A phenylalanine on one of our target's helices meets two helices of the binder at once, making it a good landmark for this site. The target is a nucleoid-associated protein from Crocinitomicaceae, and the binder is a 93-residue helical miniprotein. Every structure and binding effect here is computed, and none is measured.

Here is the target: MVNKYKGLFIFVNKNETMFGKGMMKKLEQMQQQVEETKSRLDNVKLIGEAMEGKVRVEVNGNGVITDITAKDDLPKEELIDLIMVAANRALDQANRTKEMEMAQSAKGIIPGM

And here is the starting binder: SEMKKAAAQLKEASEGLSDDVQDKADELQDAVNNGASPDVIAEKLDNFGDAAEENIAAEKAAEEGGELSEDGKRRFARIIQIILMLVFANMAQ

Predicted starting complex, target first:
């Protein structure tokens, strides 16, 4: 992760007097905070439903579908449509949750946020 | 998105800097707007950093005393803040 920004870290280090000592530590803290937040989001369970709960899609906070269930025997085309609806509802919740968690993480590290 | 907003701010903050800095800001903004992968965006950020360092070195060489002007310092301090926002958003993807 840090190697992907090597030139940027060199730029920050060379101009330390303008940016304040400790900026490298802040960059390391940012990386750690993002990794920890993503790890927590793996354990968050979010459910999108369709057809009064008869079609359910479960995702984690990182937007990975972890389960799909359907009650009753539905026509194939109807089931596919309802799975798409439930999945999009679950993913919308995951996106909002991830945005909130990442914004909270940024407040502890990035000045002015 | 926050990343698109920050990329636009970086381009605005880069106005008046060298052609190379402006080109790298454009390439970064294009990558962000086109939904490029986090690895590609990181590469564009890295390229911007290289161009910015060259610009700073040239400004220092042009100034008597070898230091950035107060306006130059203020401009690059803002650029660094924008870069930090972009790095965070890119890591968070």
């Amino acid at each position: 992760m840090v190697n992907k920004y090597k030139g940027l870290f060199i730029f920050v280090n060379k101009n330390e007097t303008m940016f304040g000592k400790g900026m490298m530590k802040k960059l390391e803290q940012m990386q750690q905070q993002v990794e920890e937040t993503k790890s927590r989001l793996d354990n968050v369970k979010l459910i999108g439903e369709a057809m009064e709960g008869k079609v359910r899609v479960e995702v984690n906070g990182n937007g990975v579908i972890t389960d799909i269930t359907a009650k009753d025997d539905l026509p194939k085309e109807e089931l596919i449509d309802l799975i798409m609806v439930a999945a999009n509802r679950a993913l919308d919740q995951a996106n909002r949750t991830k945005e909130m968690e990442m914004a909270q993480s940024a407040k502890g590290i990035i000045p002015g946020m | 998105s926050e990343m698109k907003k920050a990329a636009a701010q970086l381009k605005e903050a880069s106005e008046g800097l060298s052609d190379d800095v402006q080109d790298k800001a454009d390439e970064l903004q294009d990558a962000v707007n086109n939904g490029a992968s986090p690895d590609v965006i990181a590469e564009k950020l890295d390229n911007f950093g290289d161009a910015a360092e060259e610009n700073i070195a040239a400004e220092k060489a042009a100034e008597e005393g070898g230091e950035l002007s107060e306006d130059g310092k203020r401009r690059f301090a803002r650029i660094i803040q924008i870069i930090l926002m972009l790095v965070f958003a890119n890591m968070a993807q």

Our landmark is target Phe11, touched by binder helices 3 and 4. Helix 4 runs on toward target Met30, Val34 and Met102. Each variant makes substitutions in the best binder so far, the incumbent, and is compared with it.

## Variant 1: Ala92→Met

We begin at the end of helix 4, where Ala92 rests on target Met102 and hydrogen-bonds through its backbone to target Lys98. With methionine here, the predicted grip tightens, and we have a new incumbent. Met92 keeps those contacts and adds packing on target Val34, Thr37, Lys38 and Lys98. Its long, flexible side chain probably fills space that alanine leaves empty.

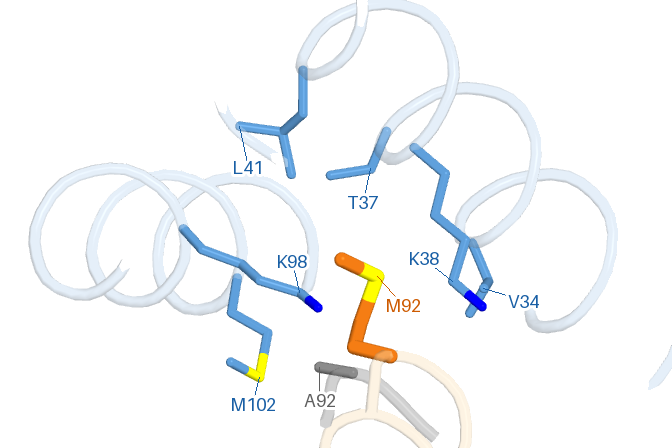
Ala92→Met, with the old side chain gray, the new one orange, and target residues including Val34, Lys38 and Met102 blue. Each close-up shows one of several predicted models, with close polar atoms joined by dashes; the discussion ignores those that don't recur across predictions.

## Variant 2: Met91→Ile

Next door, Met91 lies against target Tyr5 and Val34, its backbone bonded to target Lys38. Carrying isoleucine, the binder is expected to attach far less firmly, so Met91 stays. No reliable bound structure emerges, but branching close to the backbone may fit poorly here.

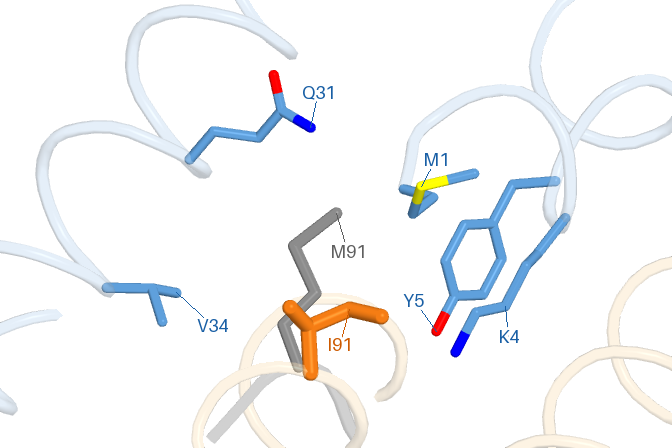
Met91→Ile, laid onto the earlier design's pose, near target Tyr5, Gln31 and Val34.

## Variant 3: Gly49→Leu, Ala52→Thr, Phe88→Arg

On helix 3, Gly49 grazes target Leu8 and Phe11, and Ala52 contacts the latter. On helix 4, Phe88 nestles among target residues including Met30, Val34 and Met102. Predicted engagement fades sharply, and the incumbent stands. We get no dependable pose. Burying arginine's charge could be costly, but we cannot separate the three substitutions.

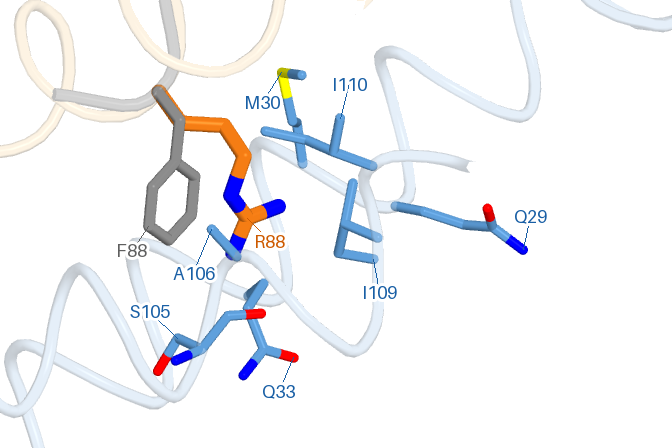
Phe88→Arg, laid onto the earlier design's pose, near target Met30, Gln33 and Ile109.

## Variant 4: Ala89→Gly

Binder Ala89 only brushes target Met102. The computed effect of glycine is strongly unfavorable for binding, so we keep alanine. The complex cannot be modelled with confidence, and so faint a contact hardly explains that. Glycine's flexibility may destabilize helix 4.

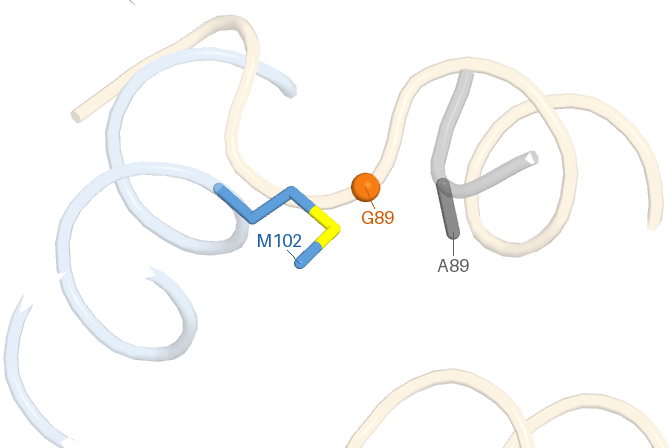
Ala89→Gly, laid onto the earlier design's pose, beside target Met102.

## Variant 5: Gly49→Arg

Now Gly49, just within reach of target Leu8 and Phe11, changes alone. The predicted grip loosens greatly, and glycine stays. There is no trustworthy pose to inspect, though helix 3 may pass too close to the target to admit a large side chain comfortably.

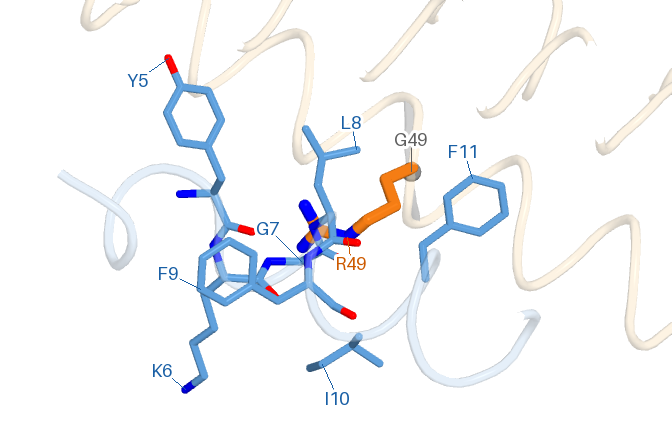
Gly49→Arg, laid onto the earlier design's pose, near target Gly7, Leu8 and Phe11.

## Variant 6: Glu2→Leu

Over on helix 1, Glu2 touches target Ala103 and Glu99, making a backbone hydrogen bond to the latter while their negative charges sit close. Carrying leucine, the binder is predicted to attach more firmly and becomes the incumbent. Leu2 keeps the bond and leans on target Met102. Relief of charge repulsion is a likely reason.

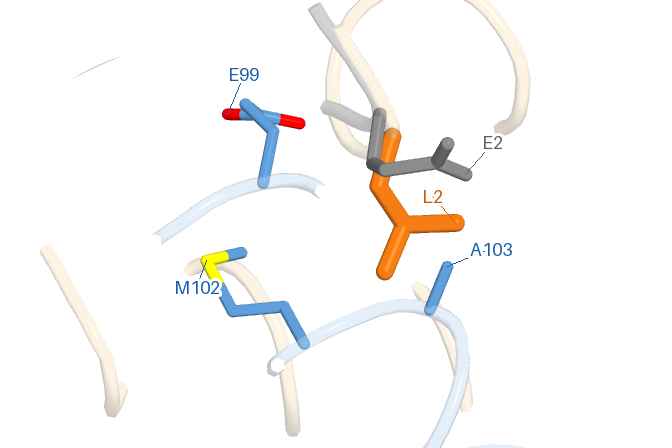
Glu2→Leu with target Glu99, Met102 and Ala103.

## Variant 7: Leu45→Trp, Ile56→Leu, Met92→Gln

On helix 3, Leu45 contacts target Leu8 and Ile56 contacts target Phe11, while Met92 sits between target Val34 and Met102. Modelled engagement falls steeply, so none of these is kept. No convincing pose results. Tryptophan's bulk or glutamine's polarity might be responsible.

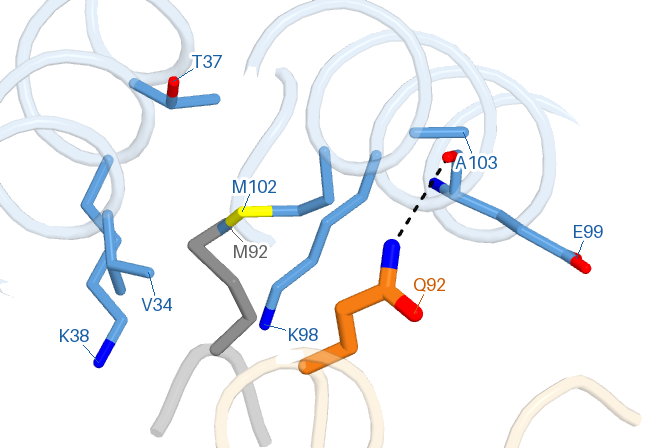
Met92→Gln among target Val34, Thr37, Lys38 and Met102.

## Variant 8: Ala89→Leu

We return to Ala89 and its glancing contact with target Met102. The predicted effect of leucine is unfavorable for binding, and the incumbent holds. Leu89 does settle against that methionine, but binder Leu2 loses its bond to target Glu99, and binder Phe88 leaves target Gln33. The added bulk may displace its neighbors.

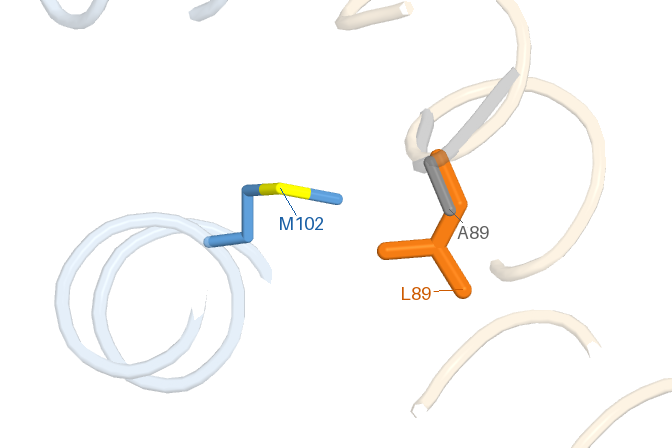
Ala89→Leu beside target Met102.

## Variant 9: Met92→Tyr

Binder Met92 touches target Val34, Thr37, Lys38 and Met102 and bonds to target Lys98. With tyrosine, the computed grip loosens markedly, so methionine remains. The ring retains much of the packing but loses the Lys38 contact and the backbone bond. This pocket seems to prefer a flexible, nonpolar chain.

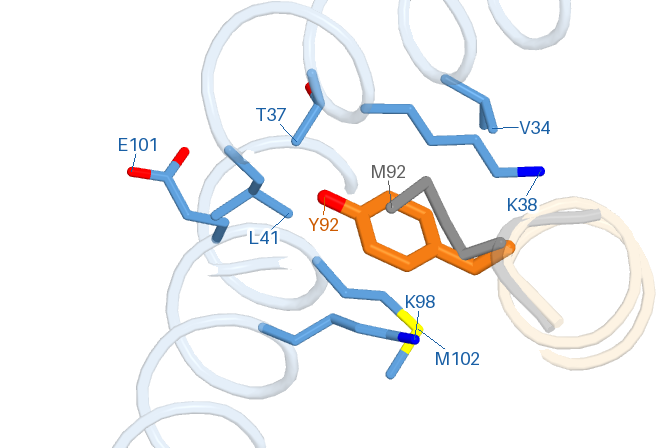
Met92→Tyr among target Val34, Lys38, Lys98 and Met102.

## Variant 10: Asp46→Glu, Ile80→Gln, Met91→Val

Asp46 skims target Gly7 and Leu8; Ile80 contacts target Phe11, Val12 and Phe19; Met91 contacts target Tyr5, Met30 and Val34. This binder is expected to attach less firmly, and we set it aside. Gln80 bonds to the backbone of target Met18 but leaves Phe11 and Val12, Val91 loses the backbone bond to target Lys38, and Glu46 only grazes target Phe11. The losses plausibly outweigh the gains.

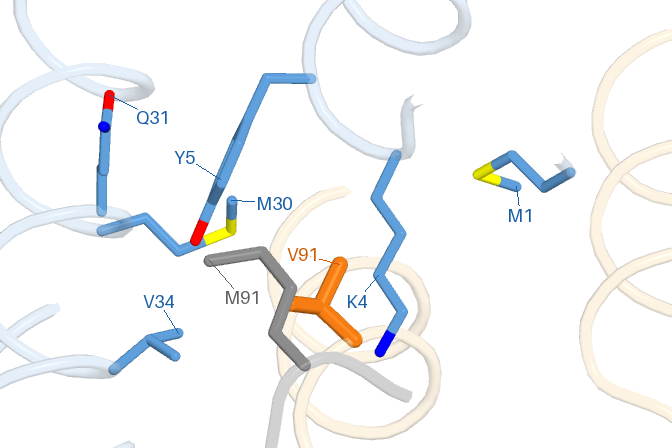
Met91→Val near target Lys4, Tyr5, Met30 and Val34.

## Variant 11: Asp46→Val, Met85→Leu, Ala89→Leu

Asp46 lies at the edge of target Gly7 and Leu8, Met85 rests on target Ile110 and Met113, and Ala89 brushes target Met102. Predicted engagement intensifies, and all three substitutions enter the incumbent. Val46 makes only light contact, Leu85 keeps methionine's partners, and Leu89 presses on target Met102. Notice that Leu89 alone was a setback. Its companions may accommodate or outweigh it, though the contacts do not show how.

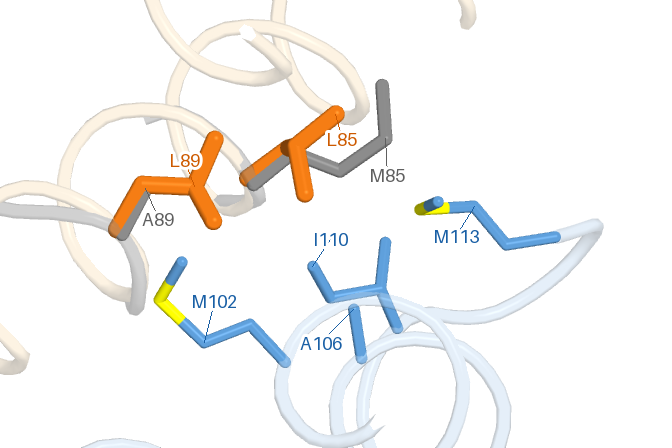
Met85→Leu and Ala89→Leu with target Met102, Ala106, Ile110 and Met113.

## Variant 12: Ser1→Glu, Leu45→Arg, Leu85→Val

Ser1 scarcely reaches target Glu99, Leu45 grazes target Tyr5 and Leu8, and Leu85 contacts target Ile110 and Met113. The computed effect is strongly unfavorable for binding, leaving the incumbent in place. The new side chains keep similar contacts, but binder Asp39 loses its salt bridge to target Lys4, and binder Leu2 its bond to target Glu99. Either new charge could be unsettling the fit.

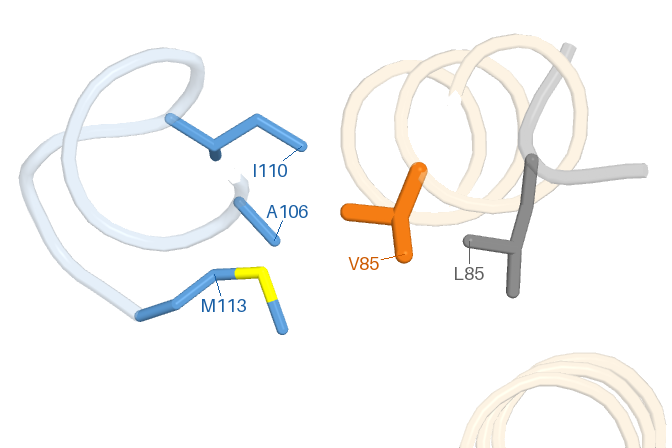
Leu85→Val with target Ala106, Ile110 and Met113.

## Variant 13: Leu2→Gly, Glu53→Arg, Phe76→Ile

Leu2 touches target Glu99, Met102 and Ala103; Glu53 contacts target Phe11 and forms a salt bridge with target Lys14; Phe76 brushes target Met18. The predicted grip neither tightens nor loosens appreciably, so the incumbent stays. Arg53 keeps the packing without the salt bridge, while Gly2 and Ile76 make little or no contact. Unless the effects cancel, removing the charge at position 2 may matter more than packing there.

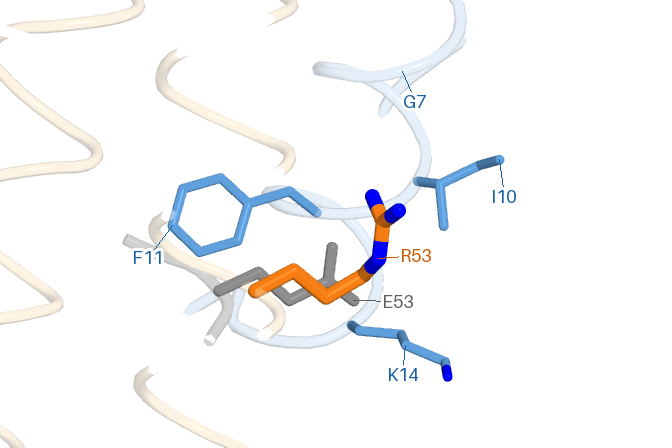
Glu53→Arg near target Phe11 and Lys14.

## Variant 14: Ala77→Lys

On helix 4, Ala77 just reaches target Met18. Carrying lysine, the binder is expected to attach about as firmly, and we retain alanine. Lys77 merely skims target Phe19, apparently finding no partner for its charge.

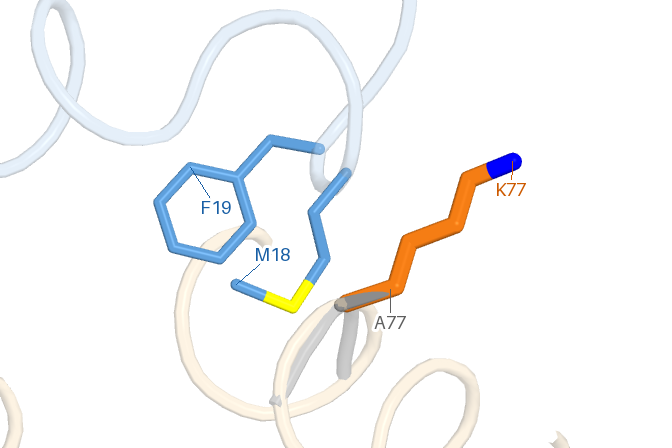
Ala77→Lys beside target Met18 and Phe19.

## Variant 15: Ala77→Gln

Again we start from Ala77 and its light touch on target Met18. Modelled engagement intensifies, and glutamine joins the incumbent. Gln77 hydrogen-bonds to that methionine's backbone, which lysine did not do, and this probably explains the gain. Contacts also shift elsewhere: binder Glu53 gains a bond to target Asn15, while binder Gln81 loses one to target Pro111.

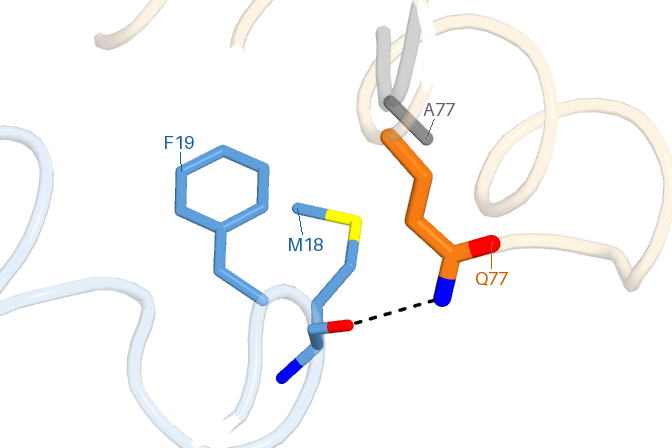
Ala77→Gln beside target Met18 and Phe19.

## Variant 16: Gln9→Phe

On helix 1, Gln9 grazes target Met113. The predicted effect of phenylalanine is about neutral for binding, and glutamine stays. Phe9 makes no lasting contact with the target, suggesting a peripheral position.

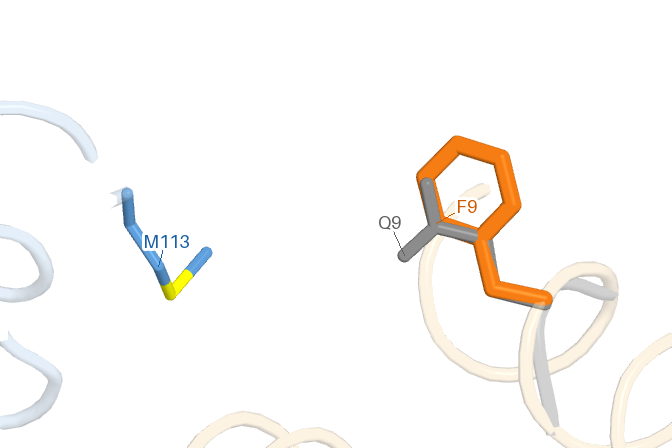
Gln9→Phe with target Met113.

## Variant 17: Gly49→Tyr, Leu84→Val, Phe88→Val

Gly49 brushes target Leu8 and Phe11; Leu84 contacts target Met23, Lys26, Met30 and Ile110; Phe88 spans a patch including target Met30, Val34 and Met102. The computed grip loosens greatly, and the incumbent stands. Tyr49 gains packing and a bond to the backbone of target Leu8, but Val84 reaches only target Leu27 and Ile109, and Val88 only target Met30 and Ile109. The valines probably underfill the site, although tyrosine's bulk may also contribute.

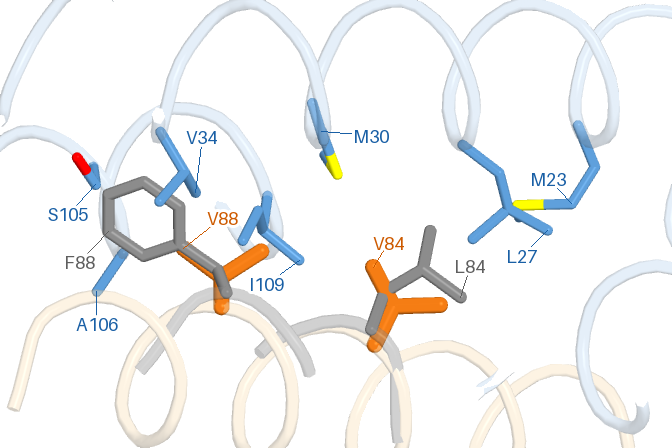
Phe88→Val and Leu84→Val among target Met23, Leu27, Met30, Val34 and Ile109.

## What this target wants

The best design is variant 15, predicted to bind far better than the start. It carries Glu2→Leu, Asp46→Val, Ala77→Gln, Met85→Leu, Ala89→Leu and Ala92→Met.

Here is its sequence: SLMKKAAAQLKEASEGLSDDVQDKADELQDAVNNGASPDVIAEKLVNFGDAAEENIAAEKAAEEGGELSEDGKRRFQRIIQIILLLVFLNMMQ

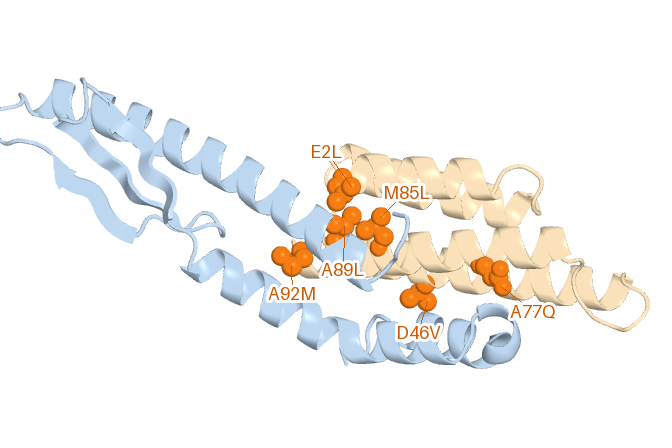
The final complex, with the target pale blue, the binder pale orange, and side chains that differ from the start as orange spheres.

The predictions favor a well-filled hydrophobic face on binder helix 4: Ile80 against target Phe11 and Phe19, Leu84 and aromatic Phe88 around target Met30, and flexible methionines at 91 and 92 beside target Val34. They support binder Val46, Leu85 and Leu89 only as a set.

Around that face, they favor an uncharged binder residue 2 near target Glu99 and a glutamine at 77 that reaches the backbone of target Met18. The best model also keeps binder Asp39 paired with target Lys4, and binder Asn90 bonded to target Tyr5.

They argue against glycine at binder position 89, β-branching at 91, tyrosine at 92 and bulk at 49. From combined substitutions only, they also discourage shrinking 84 and 88, or putting polar or charged side chains at 45, 80, 88 and 92.